Target, an RsmD family RNA methyltransferase from Tissierellia: MRVISGVKRGLKLFSPVDFDVRPTTDKVKESIFNILFDIDKSSIVLDLFSGSGAMGIEFLSRGAKMCYFCDFSKKSIEITRKNLTKSDFLKSSVILNYDYFASLEYFFENNIKFDYIFLDPPYATNYISETLKFILNKNILNKNGLIILETDRNLQIEGFKVIKEKKYSKTIVLFLEGV

Starting design, a minibinder of 71 residues: QNLEQIFFDLDGVDYAFTIVKVRGEWTLMIFIVRESDDDDDLEVRLFTFEISEDEVEPILEELEELARAAQ

Folding the sequences together gives this model.
């Protein structure tokens, strides 16, 4: 797994060998960032199910100001931490070893809002619907911000505008905007 | 707010301390990073402690002094 573009282009990241969590492939990651194209240098990013941290690190490499990395799994957070050391982005990062909902509550309570929110929760969970409901009701997405949602199934999206949908072999990526 | 991070290297070991308030509770997270016995790999350990409100500032002051001394 490599950083595809930006100031750390080509950097090889530590990868989980056997996780129950399925990481975004390099091809899917490349496609996502081709669609996003330009990452504003003032952007604040959330990687809510960080895994190895590869997605958040790609945002940082492409110029995002800051990224919050969250994961319930201690093992995932340790790999994210390794990769932040390797990529030299630690000072642009906050790492939270909390479940997704506790992390969301923390952002709301501290008035932290995001320009990009990346969601790749474990498959076969209802975390997507709970997370989208929270983001909508608690207004933690900045105006003109985007949610990038990776899922294994078609979803009915309420409260957000689906501005793009990409389908791959076993993966669907949705790009959501607030209304 | 309700989050402080301090980083320093001491004797070849990288420390990262995060003090954060989540769901009304203060937590100290300690990351310890060092080279693994396997070359080109890193060993990371995470320790988490619940701390009381009145412990936050004294701990932060000690960590800031350690970070300054490590430069």
């Amino acid at each position: 797994m490599r950083v595809i573009s930006g100031v750390k282009r080509g950097l090889k990241l530590f990868s989980p060998v056997d996780f129950d969590v399925r990481p975004t492939t390099d091809k899917v990651k490349e496609s996502i960032f081709n669609i996003l194209f330009d990452i504003d240098k003032s952007s604040i990013v959330l990687d809510l199910f960080s895994g190895s941290g590869a997605m958040g690190i790609e945002f940082l490499s492409r110029g995002a100001k800051m990224c919050y990395f969250c994961d319930f799994s201690k093992k995932s957070i340790e790999i994210t931490r390794k990769n932040l050391t390797k990529s030299d982005f630690l000072k642009s990062s906050v790492i939270l070893n909390y479940d997704y909902f506790a992390s969301l509550e923390y952002f709301f309570e501290n008035n932290i809002k995001f320009d990009y929110i990346f969601l790749d929760p474990p498959y076969a969970t209802n975390y997507i619907s709970e997370t989208l409901k929270f983001i909508l009701n608690k207004n933690i997405l900045n105006k003109n911000g985007l949610i990038i949602l990776e899922t294994d199934r078609n979803l009915q999206i309420e409260g957000f505008k689906v501005i793009k949908e990409k389908k791959y072999s076993k993966t669907i990526v949705l790009f959501l905007e607030g209304v | 707010q309700n989050l402080e991070q301090i980083f320093f290297d001491l004797d070849g070991v990288d420390y990262a301390f995060t003090i954060v308030k989540v769901r009304g509770e203060w937590t100290l997270m300690i990351f310890i990073v060092r080279e693994s016995d396997d070359d080109d790999d890193l060993e990371v350990r995470l320790f988490t402690f619940e701390i009381s409100e009145d412990e936050v500032e004294p701990i932060l002051e000690e960590l800031e002094e350690l970070a300054r001394a490590a430069q």

The site spans a target helix carrying Lys74, Glu78, Arg81, Lys82 and Thr85, a loop with Leu90 and Lys91, a mostly hydrophobic strand from Ser93 to Leu96, and a further loop and helix bearing Asn97, Tyr98 and Tyr106. The binder covers it with four strands and nearby loops. None of these binders has been made or assayed, and all structures and binding effects are predictions.

Each trial is compared with the parent sequence, meaning the best design up to that point. All changes are in the binder.

Trial 1 makes p.Val44Leu in the fourth strand, and the result is a large predicted loss. Like valine, leucine rests against target Glu78, Arg81 and Lys82. Elsewhere, however, binder Met29 loses target Leu96, and binder Leu46 loses target Asn97. The longer side chain may shift the way this sheet sits on the helix without finding a new partner.

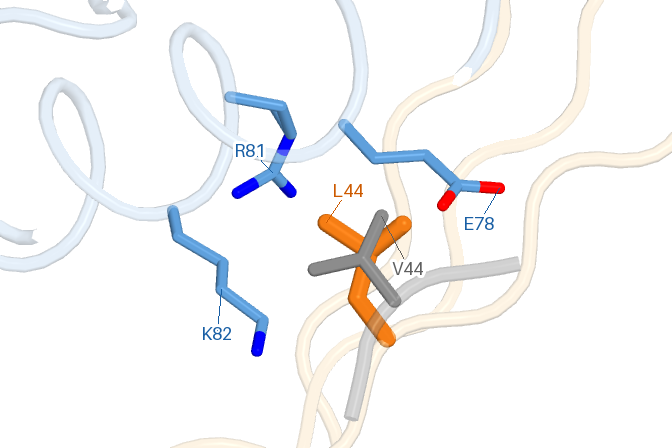
The p.Val44Leu change beside target Glu78, Arg81 and Lys82, with the old side chain in gray, the new one in orange and target residues in blue. The close-ups each come from a single predicted structure, whose polar contacts are dashed; the text follows the consensus of the predictions, so the two can differ.

In trial 2, p.Val44His, computed binding goes down sharply. The variant cannot be placed on the target with confidence, so its contacts are unknown. A bulky polar ring plausibly fits poorly where valine lies against the hydrocarbon stems of the target's charged side chains. Val44 stays.

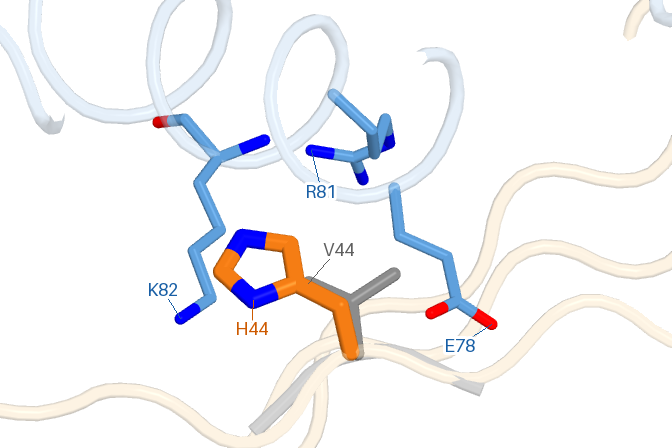
The p.Val44His variant laid onto the parent sequence's pose, with target Glu78, Arg81 and Lys82.

Trial 3 combines p.Val44Leu with its neighbor p.Arg45Asp and comes out about level in the prediction. Leu44 keeps valine's partners, while Asp45 gives up arginine's faint contact with target Glu78. Binder Leu3 and Met29 lose their packing against target Tyr106 and Leu96, respectively, and the backbone hydrogen bond from binder Leu46 to target Lys74 disappears. Comparison with trial 1 suggests that Asp45 offsets the cost of leucine, perhaps through a more favorable charge near this basic helix, although the contacts do not explain it. Neither change is kept.

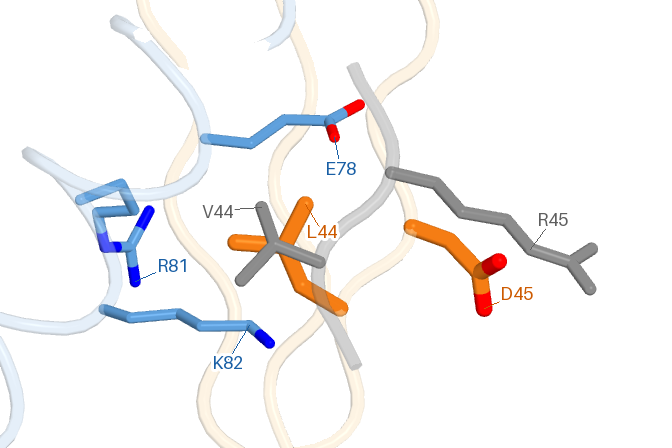
The p.Val44Leu and p.Arg45Asp changes near target Glu78, Arg81 and Lys82.

Trial 4, p.Ala16Leu in the second strand, is predicted to boost binding. Alanine only grazes target Arg81, whereas leucine also reaches target Leu90 and Ile95. These contacts are all light, but a larger aliphatic group probably fills some empty space over a hydrophobic patch. Leu16 enters the parent sequence.

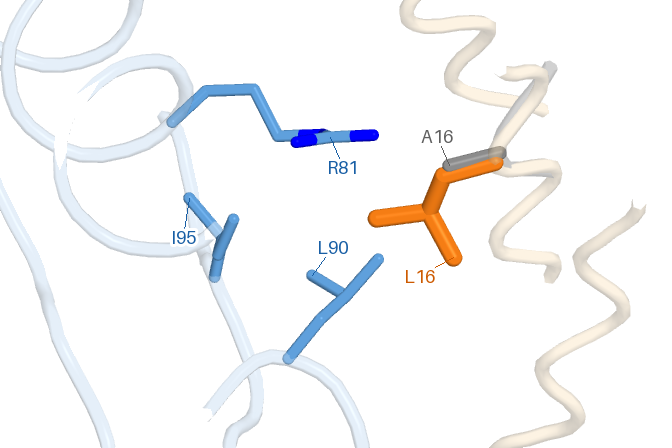
The p.Ala16Leu change with target Arg81, Leu90 and Ile95.

With p.Leu16Tyr in trial 5, the modelled interface deteriorates. Tyrosine presses against target Arg81, Leu90 and Ile95, which leucine merely brushes, and binder Leu46 gains packing and a backbone hydrogen bond with target Glu78. Binder Phe7, meanwhile, loses target Lys91. The rigid ring may crowd the patch or leave its hydroxyl poorly solvated, outweighing the added contact. Leu16 remains.

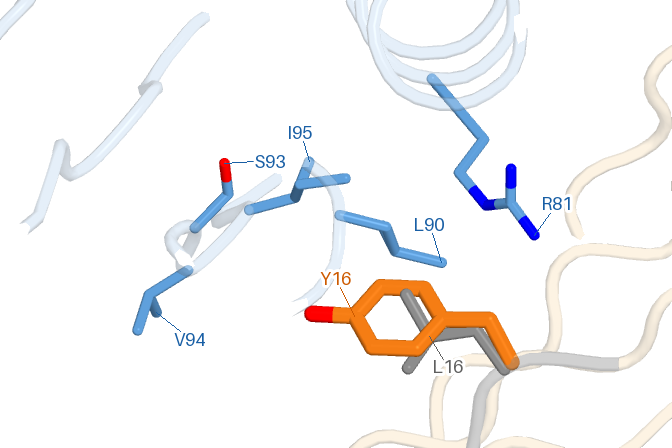
The p.Leu16Tyr change among target Arg81, Leu90, Ser93, Val94 and Ile95.

Trial 6 introduces p.Leu3Tyr in the first strand and comes out far behind in the prediction. Leucine lies against target Val94 and Tyr106; tyrosine keeps Val94 but trades Tyr106 for Met66. Binder Gln1 also loses its backbone hydrogen bond to target Tyr106, although binder Asn2 gains packing against target Asn110. Leucine, which is retained, seems better shaped to hold this end of the binder beside Tyr106.

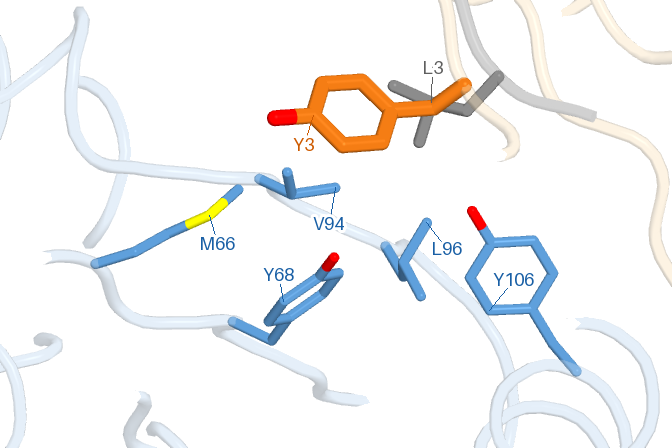
The p.Leu3Tyr change with target Met66, Tyr68, Val94, Leu96 and Tyr106.

Trial 7 pairs p.Phe7Tyr in the first strand with p.Arg45Asn, leaving computed binding essentially unchanged. Tyr7 touches target Leu90 and Lys91, where phenylalanine in the parent sequence touches only Lys91. Asn45 lacks arginine's glancing contact with target Glu78 and finds no regular partner. The changes may each matter little or may cancel, and neither is carried forward.

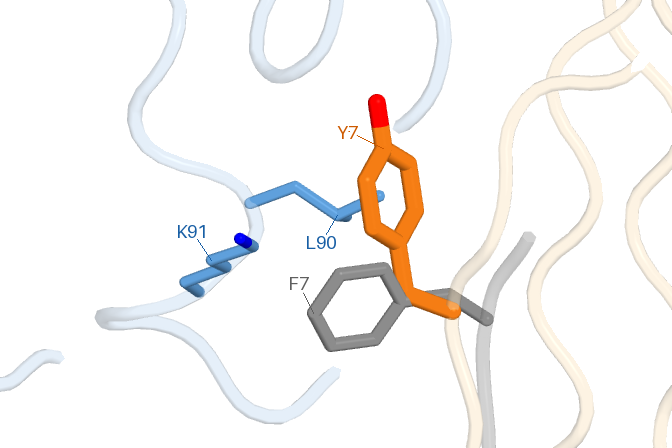
The p.Phe7Tyr change beside target Leu90 and Lys91.

In trial 8, p.Phe7Ile and p.Asp14Glu together give a predicted gain. Ile7 meets target Leu90 as well as Lys91. In the second strand, Asp14 scarcely reaches target Arg81 and Thr85, but glutamate, longer by a methylene, forms a salt bridge with Arg81 and both hydrogen-bonds to and rests against Thr85. That added reach is an attractive explanation, though neither change is tried alone and the credit cannot be divided. Both join the parent sequence.

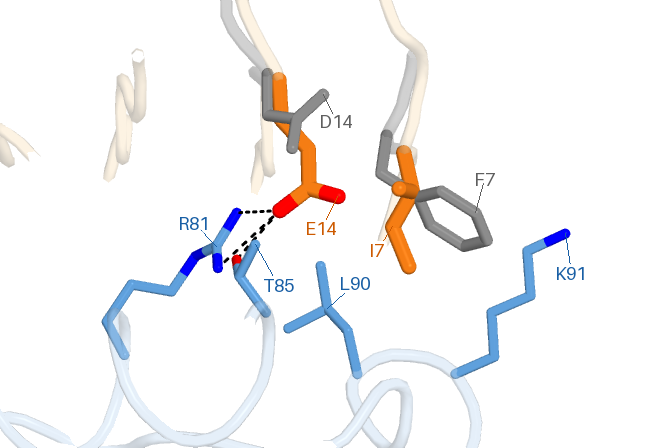
The p.Asp14Glu and p.Phe7Ile changes with target Arg81, Thr85, Leu90 and Lys91.

Trial 9, p.Glu14Leu, is predicted to diminish binding greatly. Leucine touches target Leu90, but the salt bridge to target Arg81 and the contacts with Thr85 are gone. Binder Leu16 also loses target Leu90, and binder Met29 loses target Leu96. Position 14 appears to need a polar tip that can pair with the helix, for which hydrophobic contact is a poor substitute. Glu14 stays.

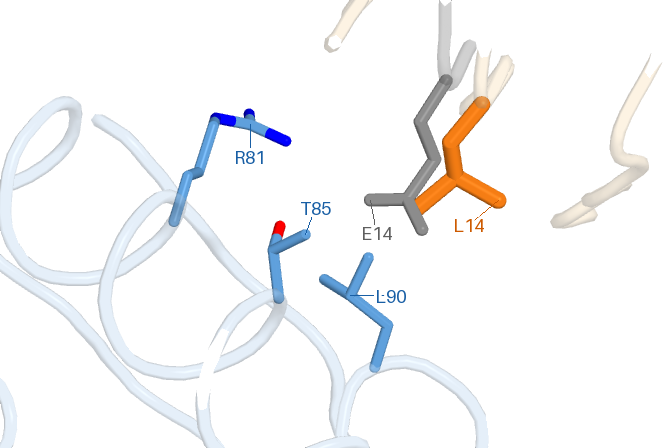
The p.Glu14Leu change near target Arg81, Thr85 and Leu90.

Trial 10 joins p.Gln1Glu at the N terminus with p.Leu16Trp, and the modelled interface deteriorates severely. Gln1 has a backbone hydrogen bond to target Tyr106 and contact with Ile112, while Glu1 only skims target Tyr106 and Asn110. Leu16 by now sits against target Arg81 and Leu90, and tryptophan extends this to Leu84, Ser93 and Ile95. Binder Leu46 gains a backbone hydrogen bond to target Glu78, but binder Ile7 and Glu14 lose packing against target Lys91 and Thr85, respectively. Crowding at position 16 would agree with trial 5, though the loosened terminus could contribute too. Both changes are dropped.

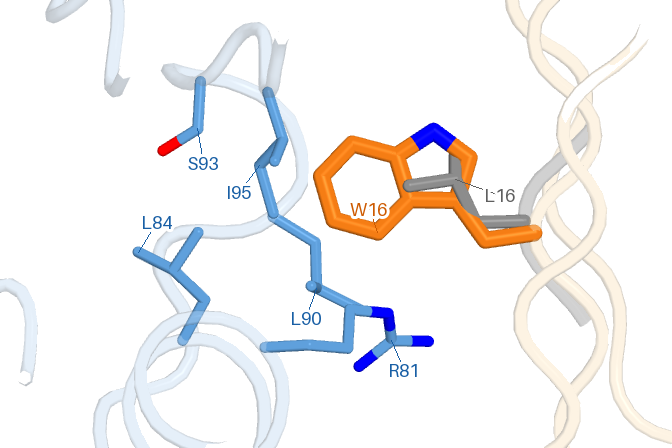
The p.Leu16Trp change among target Arg81, Leu84, Leu90, Ser93 and Ile95.

For trial 11, p.Leu16Phe comes with p.Val33Met in the third strand, producing a large predicted loss. Phe16 adds target Ile95 to leucine's partners, and Met33 reaches beyond target Arg81 to Lys82 and Thr85. Binder Leu46 again gains the backbone hydrogen bond to target Glu78, while binder Glu14 and Leu42 both lose packing against target Thr85. Methionine may displace these neighbors, or the ring may alter the seating of the sheet; the trial cannot separate the two. The parent sequence stands.

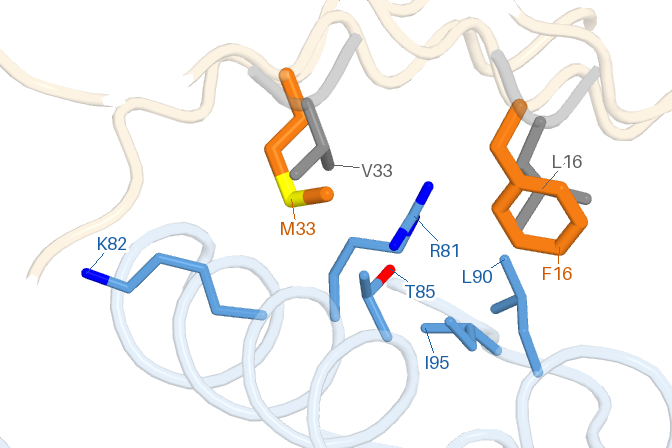
The p.Leu16Phe and p.Val33Met changes with target Arg81, Lys82, Thr85, Leu90 and Ile95.

Trial 12 makes p.Glu14Gln and, in the fourth strand, p.Leu46Tyr, and computed binding holds about steady. Gln14 hydrogen-bonds to target Arg81 and Thr85 and shifts its packing from Thr85 to Leu90, but being neutral it forms no salt bridge. Tyr46 keeps leucine's packing against target Lys74 and Asn97, adds Glu78, and hydrogen-bonds to Asn97. The backbone hydrogen bond to target Lys74 is lost, as is the contact of binder Val44 with target Arg81. These effects may balance, and the pair is not adopted.

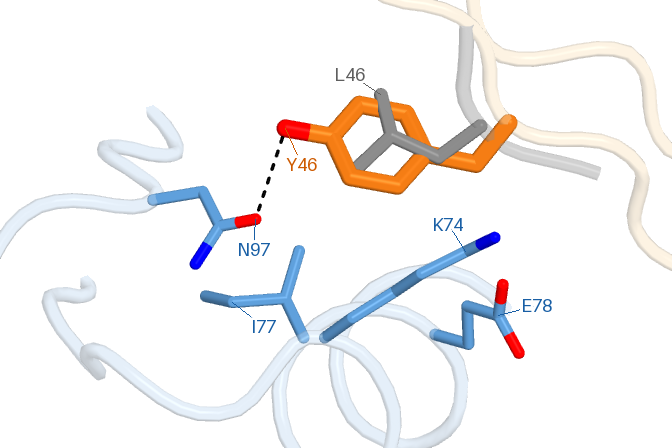
The p.Leu46Tyr change with target Lys74, Ile77, Glu78 and Asn97.

Trial 13 takes p.Leu46Tyr alone and comes out ahead in the prediction. Tyrosine again lies across target Lys74, Glu78 and Asn97 and hydrogen-bonds to Asn97, at the same cost in contacts with Lys74 and Arg81. A broad ring with a hydroxyl probably suits this polar edge of the site better than a purely nonpolar group. Since this variant differs from trial 12 only at position 14, it also implies that glutamate is preferred to glutamine there, most likely for its charge. Tyr46 becomes part of the parent sequence.

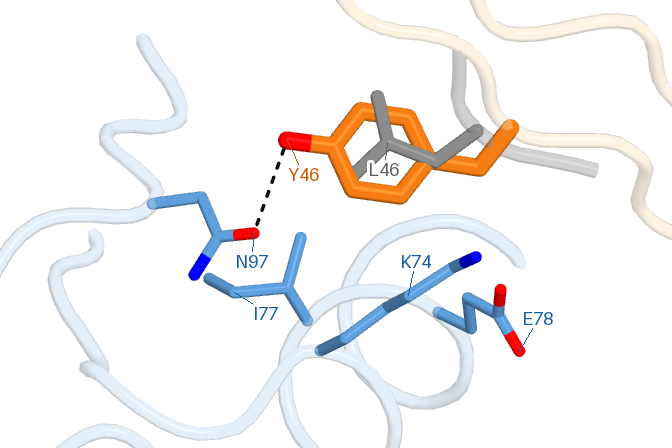
The p.Leu46Tyr change on its own, beside target Lys74, Ile77, Glu78 and Asn97.

In trial 14, with p.Phe31Asp in the third strand and p.Leu42Met in the fourth, computed binding goes down steeply. Phe31 covers target Ile77, Arg81 and Ile95, whereas aspartate retains only Arg81 and makes no salt bridge to it. Met42 preserves leucine's contacts with target Phe14, Lys82 and Thr85 and adds Lys86. Elsewhere, binder Gln5 gains target Val94 and binder Tyr46 loses target Glu78. Replacing a ring with a charge beside two isoleucines is the likelier cause, although neither change is isolated. Both are discarded.

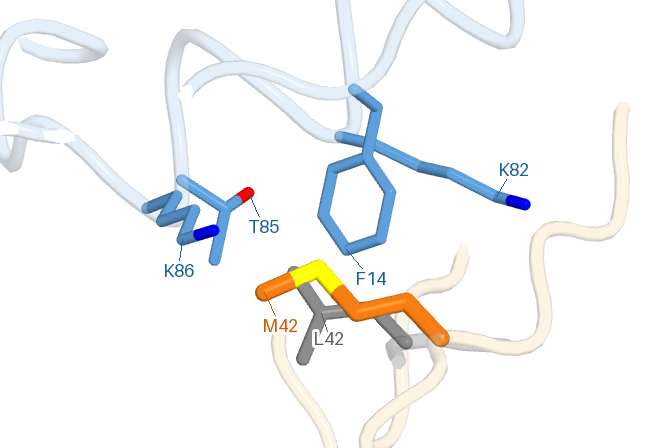
The p.Leu42Met change with target Phe14, Lys82, Thr85 and Lys86.

Trial 15 repeats p.Val44Leu on the current parent sequence, with no appreciable predicted gain or loss. Valine here touches target Glu78 and Lys82; leucine restores contact with Arg81, and binder Tyr46 picks up target Ile77. The contacts lost in trial 1 are not lost here, which suggests that the cost of leucine depends on the surrounding sequence. Val44 is kept.

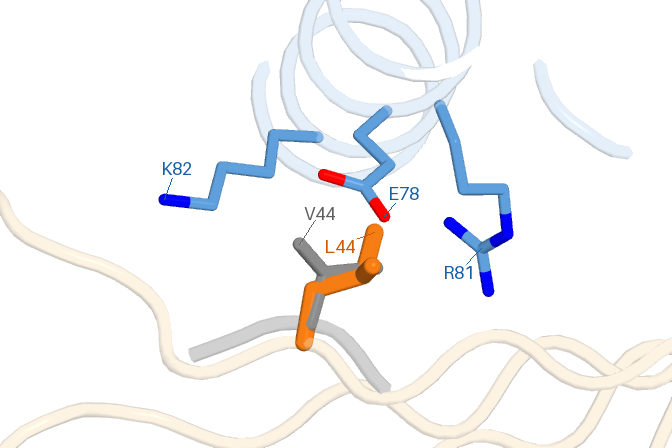
The p.Val44Leu change against target Glu78, Arg81 and Lys82.

Trial 16 combines p.Val13Ile in the second strand with p.Glu25Lys in the third, and the prediction is much the same as for the parent sequence. Neither position has a persistent target contact before or after, which probably explains why even a charge reversal passes without clear effect. Neither change is retained.

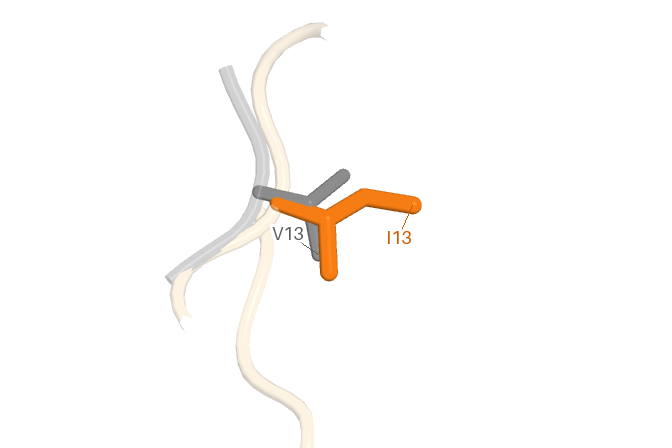
The p.Val13Ile change, with no target residue near enough to be drawn.

The best design overall carries p.Phe7Ile, p.Asp14Glu, p.Ala16Leu and p.Leu46Tyr. It comes out far ahead of the starting design in the prediction, and its interface is modelled with confidence.

Final sequence: QNLEQIIFDLDGVEYLFTIVKVRGEWTLMIFIVRESDDDDDLEVRYFTFEISEDEVEPILEELEELARAAQ

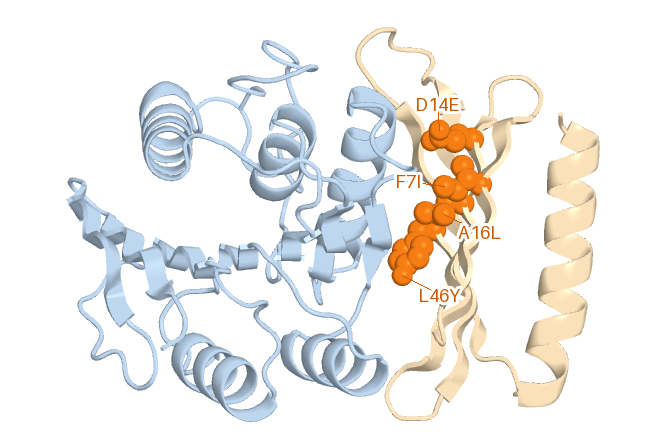
The whole final complex, with the target in pale blue, the binder in pale orange and the side chains that differ from the start as orange spheres.

Against this target, the predictions favor a sheet with a closely fitted hydrophobic face and polar groups long enough to reach their partners. Binder position 14 does best with glutamate, pairing with target Arg81 and Thr85, and position 46 with tyrosine, covering target Lys74 and Glu78 and bonding to Asn97. Leucine is favored at position 16 near target Leu90, and at position 3 against target Val94 and Tyr106. Binder Phe31, over target Ile77 and Ile95, and binder Ile7, at target Leu90 and Lys91, appear worth keeping, though the evidence comes from paired changes. Valine suffices at position 44, where leucine is at best neutral.

The modelled interface also rests on binder Val20, Val22 and Thr27 around target Tyr98, binder Met29 on target Leu96, and salt bridges from binder Arg23 to target Asp99 and Glu105 and from binder Asp41 to target Lys82, none of which is varied. Binder Val33 and Leu42 cover the helix near target Thr85. The predictions argue against aromatic rings at position 16, tyrosine at 3, histidine at 44, loss of the charge at 14 and, less certainly, aspartate at 31. They give no general reward for bulk: a side chain that touches more of the target can still diminish predicted binding, apparently by unsettling its neighbors.